A minibinder for phosphoglycerate kinase

A helix-borne glutamate marks this site on Actinomycetes phosphoglycerate kinase, beside a small nonpolar patch and an exposed strand edge. All structures and binding outcomes described here are computed predictions, and none comes from an assay.

Target: MSDLQCASRIILARHGEAEYEQPELADEGGSLTTLGRQQAAGLAGRLADRKVSHVYTSTLARAVQTGEIVAAALGISVTTRRALVEYGEGELTDDDAFTEIYRRWTDGDLDVRVPGAETGAEGIERFRSALSEIADQHRGEDVLVISHGGLLRMGVPALVRLDGHEARRIGNCEFVEVDIDGDGWVCRAW

Starting binder: MIKFGKAFNIAYEKLKEQVGLDDLSEVISAKAEPVGDYVRVEVKYIKKNGEKETQIFELLKENVEE

The glutamate, target Glu68, hydrogen-bonds to the backbone of binder Phe4 and Gly5 in the first helix. The binder's first strand pairs with target Val78, Thr80 and Arg82. Below, residues belong to the binder unless marked as the target's.

1. Lys3Leu and Tyr12Glu edit the starting binder. Loop residue Lys3 forms a salt bridge with target Glu68 but lies near target Arg37, while helical Tyr12 grazes target Thr80. Against the start, the pair likely wins on predicted binding and becomes the working design. Leu3 only brushes target Glu68, Glu12 makes no lasting contact, and Phe4 leaves target Ala71. Relieving repulsion from the arginine may outweigh losing the salt bridge, although neither edit is tested alone.

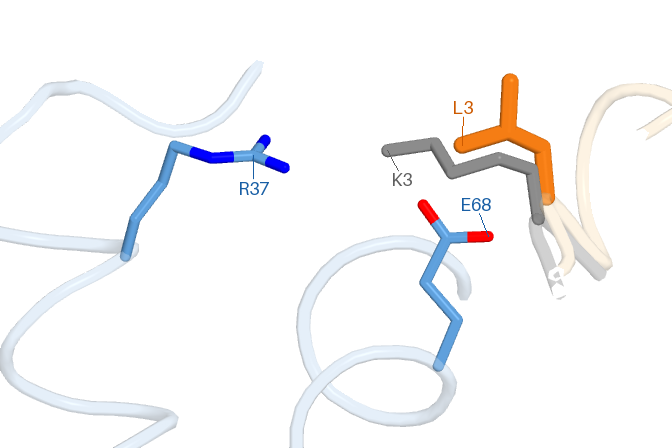
Lys3Leu, with the old side chain gray, the new one orange, and target Arg37 and Glu68 blue. The close-ups each come from a single predicted structure, whose polar contacts are dashed; a bond that most other predictions lack is treated as absent in the text.

2. Phe4Leu replaces a ring that rests against target Glu68 and Val78. Predicted affinity is diminished versus the working design, which stays unchanged. Leucine keeps both contacts and the backbone hydrogen bond, but Glu26 stops packing against target Arg82. The smaller side chain probably covers the patch less fully.

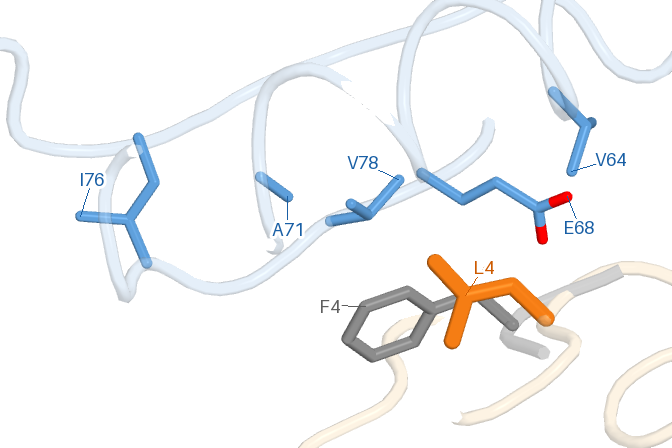
Phe4Leu among target Val64, Glu68, Ala71, Ile76 and Val78.

3. Ala30Val enlarges a first-strand residue whose backbone hydrogen-bonds to target Thr80. The prediction is a large setback, and alanine stays. Val30 keeps the backbone pairing but loses the additional hydrogen bonding to that threonine. Branching close to the backbone may crowd the paired strands.

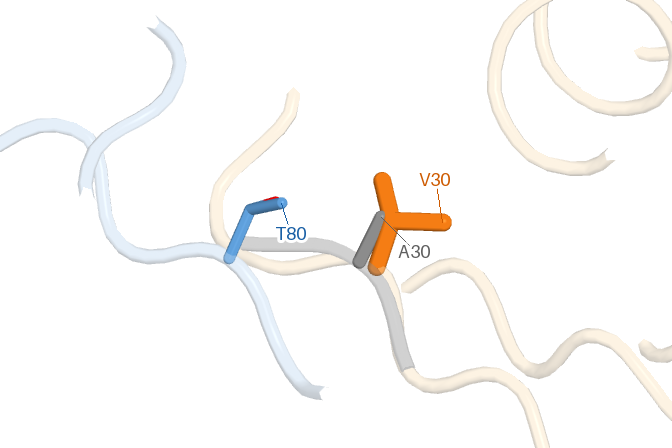
Ala30Val beside target Thr80.

4. Leu21Ala trims a loop residue with no persistent target contact. The variant is predicted to outperform the working design and replaces it. Ala21 also stays clear of the target, so the contacts do not explain the gain.

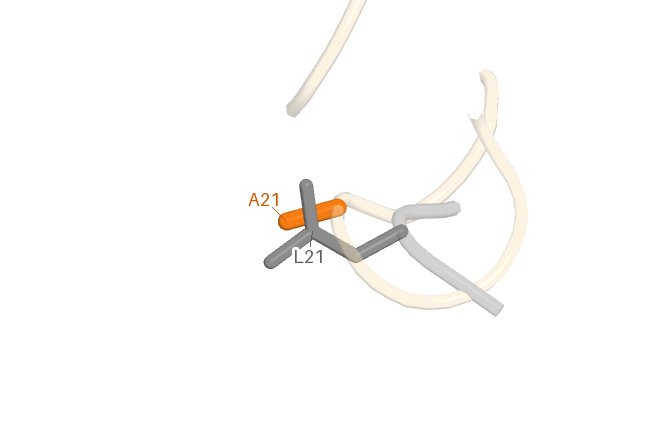
Leu21Ala, with no target residue near enough to draw.

5. Phe4Tyr adds a hydroxyl to the ring on target Glu68 and Val78, and Glu26Ser shortens a first-strand residue lying against target Arg82. The pair likely ties on computed binding and is not carried forward. Tyr4 keeps the ring's contacts and adds a hydrogen bond to the backbone of target Ile76, while Ser26 still meets the arginine. Both seem tolerated, though opposing effects could cancel.

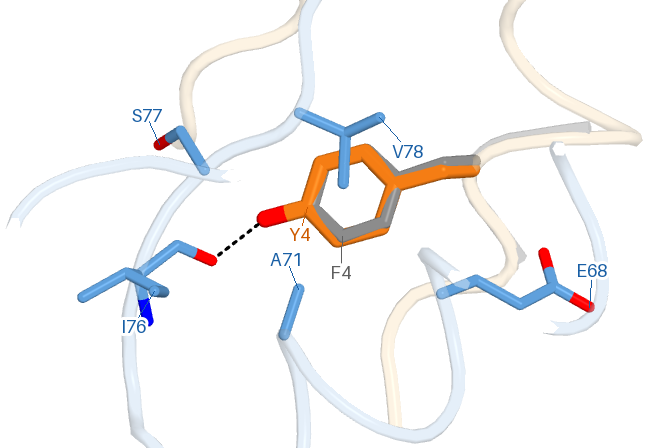
Phe4Tyr with target Glu68, Ala71, Ile76, Ser77 and Val78.

6. Lys31Pro changes a first-strand residue resting on target Thr79, and Glu66Ala changes the last residue, which has no steady partner on the target. Expected affinity is greatly diminished, and both edits are dropped. The variant cannot be placed reliably on the target. Proline is the likelier cause, since it lacks an amide hydrogen and distorts strands, but its effect is not isolated.

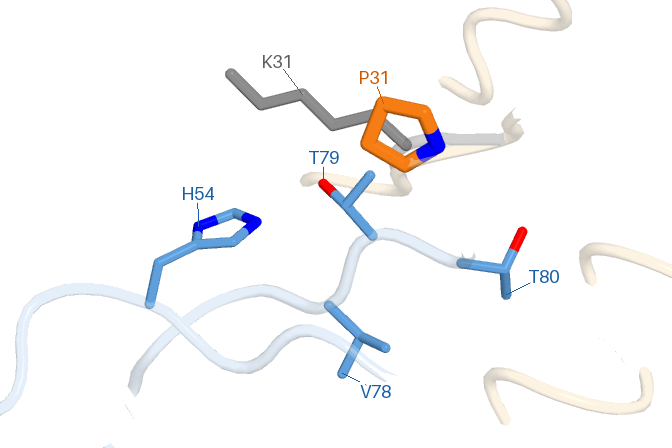
Lys31Pro laid onto the earlier design's pose, near target His54, Val78, Thr79 and Thr80.

7. Phe4Leu returns, now with Ala21 in place, again removing the ring from target Glu68 and Val78. The computed result is a large setback, so phenylalanine remains. Leu4 has the same partners and backbone hydrogen bond, which suggests that how closely a side chain fits matters as well as which residues it touches.

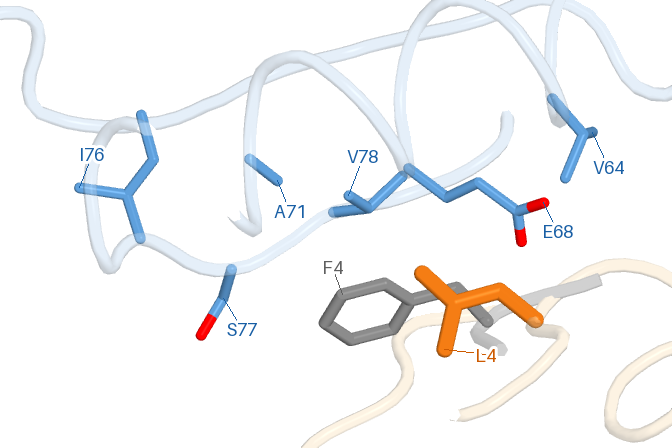
Phe4Leu with target Val64, Glu68, Ala71 and Val78 among its neighbors.

8. Glu12Tyr restores the helix's original tyrosine, and Lys52Thr alters the third strand. Neither outgoing residue touches the target consistently. The pair is predicted to underperform the working design and is set aside. Tyr12 skims target Thr80, and Thr52 remains away from the interface. These contacts offer no clear explanation.

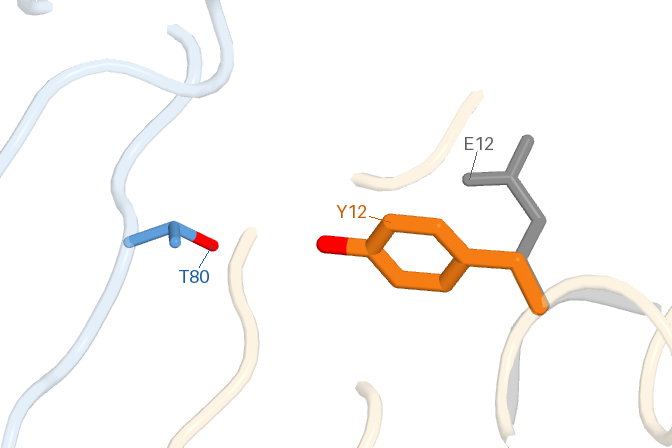
Glu12Tyr near target Thr80.

9. Leu3Lys replaces a light contact with target Glu68, while Ala30Val changes the residue paired with target Thr80. Against the working design, the variant likely loses heavily on modelled binding and is discarded. Lys3 regains its salt bridge and its proximity to target Arg37. Val30 keeps its hydrogen bonds, but Ile28 loses backbone pairing with target Arg82. Given variant 3, valine may account for much of the loss.

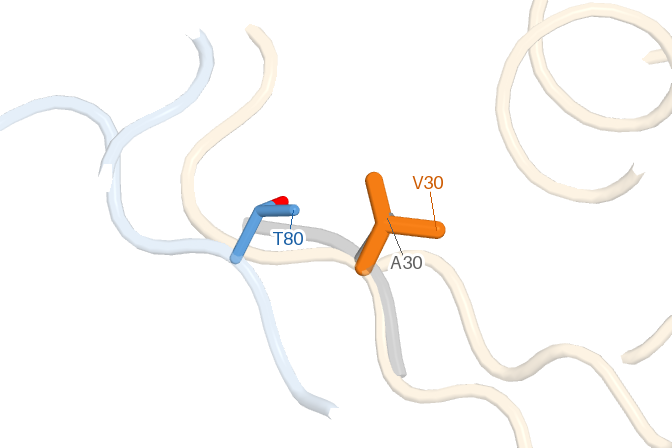
Ala30Val opposite target Thr80.

10. Leu3Lys now accompanies Ser29Gly. Leu3 brushes target Glu68, and first-strand Ser29 lies against target Arg81. Predicted affinity is diminished, and neither edit is kept. Lys3 again bridges to target Glu68 near target Arg37, Gly29 only grazes target Thr80 and Arg81, and binder Lys44 now sits close to that last arginine. Charge repulsion and a more flexible strand could both contribute.

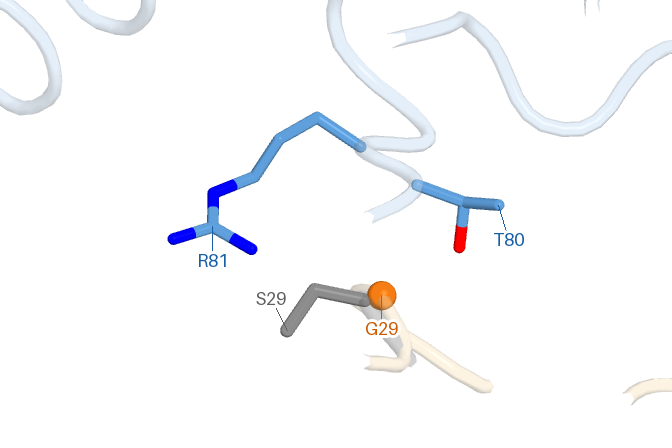
Ser29Gly beside target Thr80 and Arg81.

11. Ile28Val and Pro34Ile both lie in the first strand, where Ile28 pairs with the backbone of target Arg82 and Pro34 just reaches target Ser77. The prediction is an improvement, and both enter the working design. Val28 preserves the pairing, while Ile34 has no lasting target contact. Replacing proline may make the strand more regular, but the contacts do not explain the gain, and neither edit can be credited alone.

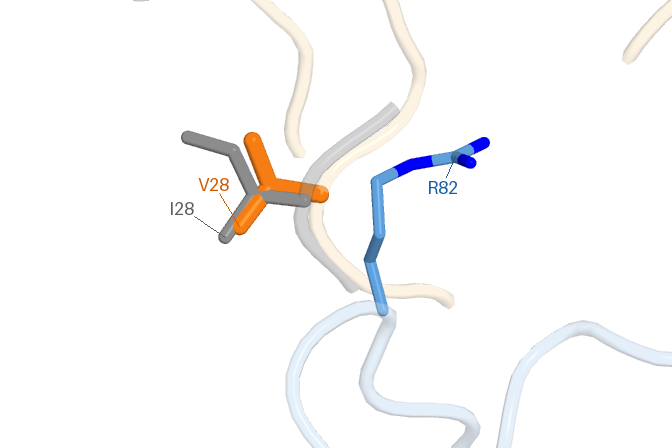
Ile28Val beside target Arg82.

12. Phe4Trp enlarges the ring, which now rests on target Glu68, Ala71 and Val78. Glu33Lys reverses the charge of a first-strand residue that skims target Ser77. The pair is predicted to underperform the working design by a wide margin and is dropped. No dependable binding arrangement emerges. Tryptophan may be too bulky for the patch, although the charge reversal could share responsibility.

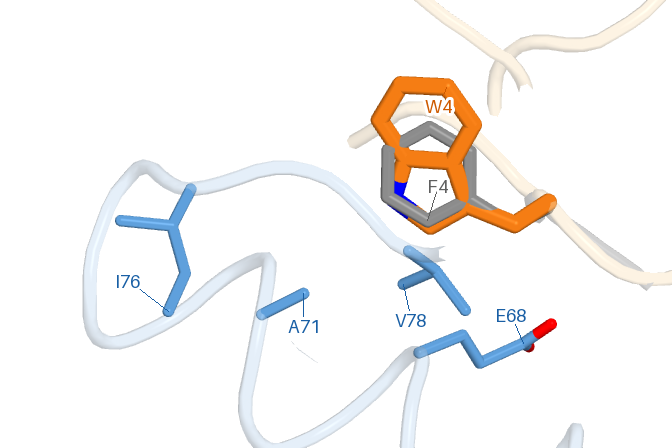
Phe4Trp with target Glu68, Ala71, Ile76 and Val78.

13. Met1Gln changes the terminal loop residue lying on target Ala72, and Phe4Met removes the ring from target Glu68, Ala71 and Val78. The variant likely loses substantially on computed binding, so the working design stands. Its position on the target is uncertain. Disturbing neighboring nonpolar contacts together may leave this end of the binder poorly anchored.

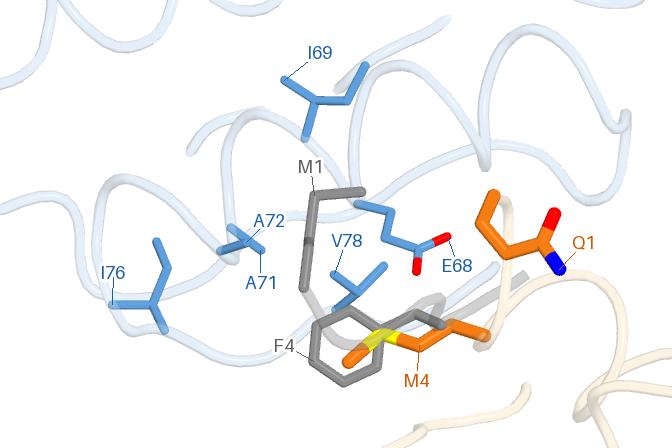
Phe4Met and Met1Gln with target Glu68, Ile69, Ala71, Ala72, Ile76 and Val78.

14. Val27Asp puts a charge at a first-strand position that makes a backbone hydrogen bond to target Arg82. Modelled affinity falls sharply, and valine stays. Asp27 scarcely reaches the arginine, which also loses its salt bridge with Glu26 and its pairing with Val28. Ser29 parts from target Arg81. Aspartate is a poor strand former and probably unsettles the whole edge, despite the opposite charge nearby.

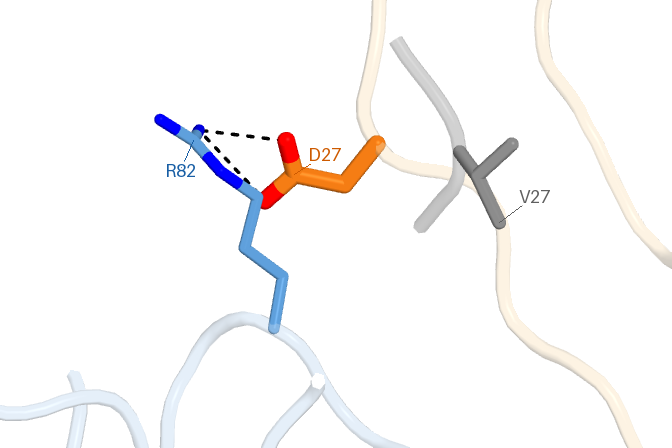
Val27Asp beside target Arg82.

15. Phe4Leu is combined with Ala30Ser, changing the ring on target Glu68, Ala71 and Val78 and the residue paired with target Thr80. The predicted outcome is a setback, and neither edit is retained. Leu4 misses target Ala71 and Met1 leaves target Ala72, while Ser30 keeps its hydrogen bonds. The earlier leucine variants suggest that Leu4 could explain the loss, leaving serine's effect unresolved.

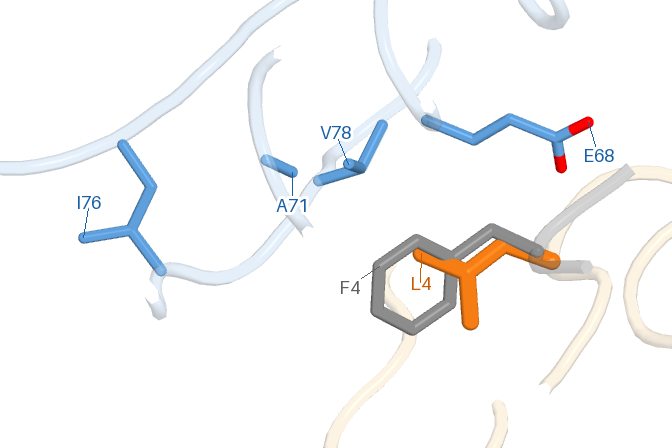
Phe4Leu with target Glu68, Ala71, Ile76 and Val78.

16. Met1Gln alone replaces the methionine on target Ala72. It is expected to underperform the working design severely and is not adopted. Gln1 merely brushes target Arg37, Phe4 loses target Ala71, and the salt bridge from Glu26 to target Arg82 disappears. A polar amide probably cannot substitute for the nonpolar contact that helps seat the binder.

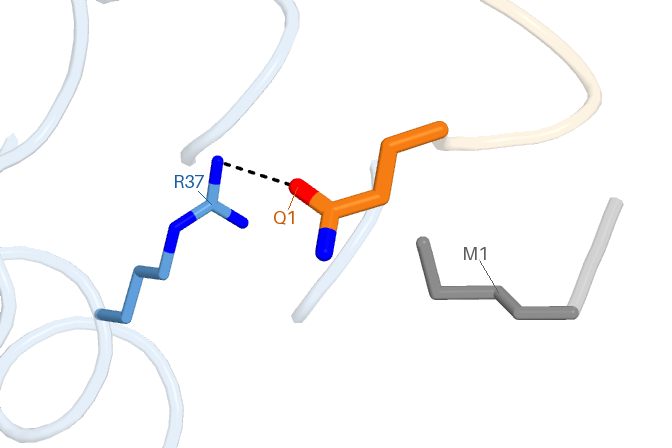
Met1Gln near target Arg37, with the old binder laid onto the new pose.

17. Ala30Ile places a larger, branched side chain on the residue paired with target Thr80. The prediction is a large setback, and alanine is kept. The hydrogen bonds persist, but Ser29 no longer rests on target Arg81. As with valine, bulk near the backbone seems to disturb the fit along the strand.

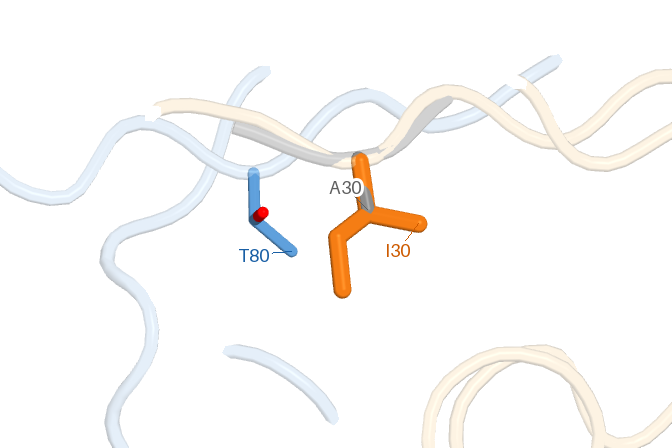
Ala30Ile beside target Thr80.

The best design is variant 11, which carries Lys3Leu, Tyr12Glu, Leu21Ala, Ile28Val and Pro34Ile. Its predicted binding is far better than that of the start, and its interface is modelled with confidence.

Final binder: MILFGKAFNIAEEKLKEQVGADDLSEVVSAKAEIVGDYVRVEVKYIKKNGEKETQIFELLKENVEE

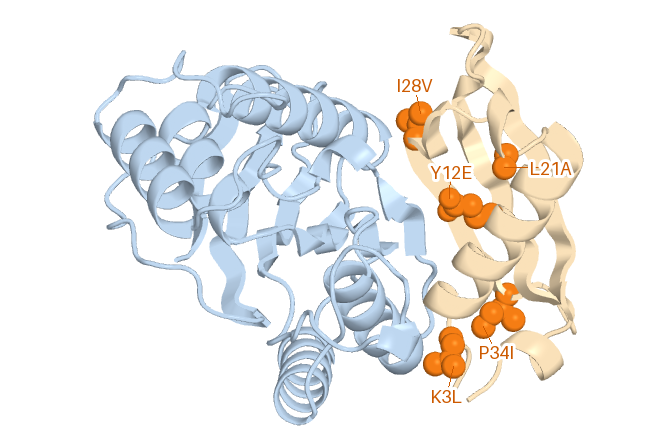
The final complex, with the target pale blue, the binder pale orange, and side chains that differ from the start as orange spheres.

The predictions favor a binder that combines nonpolar packing with strand pairing. Met1 covers target Ala72, and Phe4 covers target Glu68, Ala71 and Val78, with the backbone at positions 4 and 5 bonded to the glutamate. Phe8, never edited, lies on target Val64, Val78 and Thr80. Position 4 appears to want phenylalanine or possibly tyrosine. Leucine is disfavored there, as is glutamine at position 1, while tryptophan and methionine at position 4 appear only in poorly faring pairs. Leucine seems preferable to lysine at position 3, near target Arg37, though that evidence also comes from paired edits.

Along target residues 78 to 82, the predictions favor an undisturbed strand at binder positions 26 to 32, with valine at 27, valine or isoleucine at 28, serine at 29 and a small alanine at 30. The salt bridge from Glu26 may be dispensable. They argue against aspartate at 27 and branched side chains at 30 and, less certainly, against glycine at 29 and proline at 31.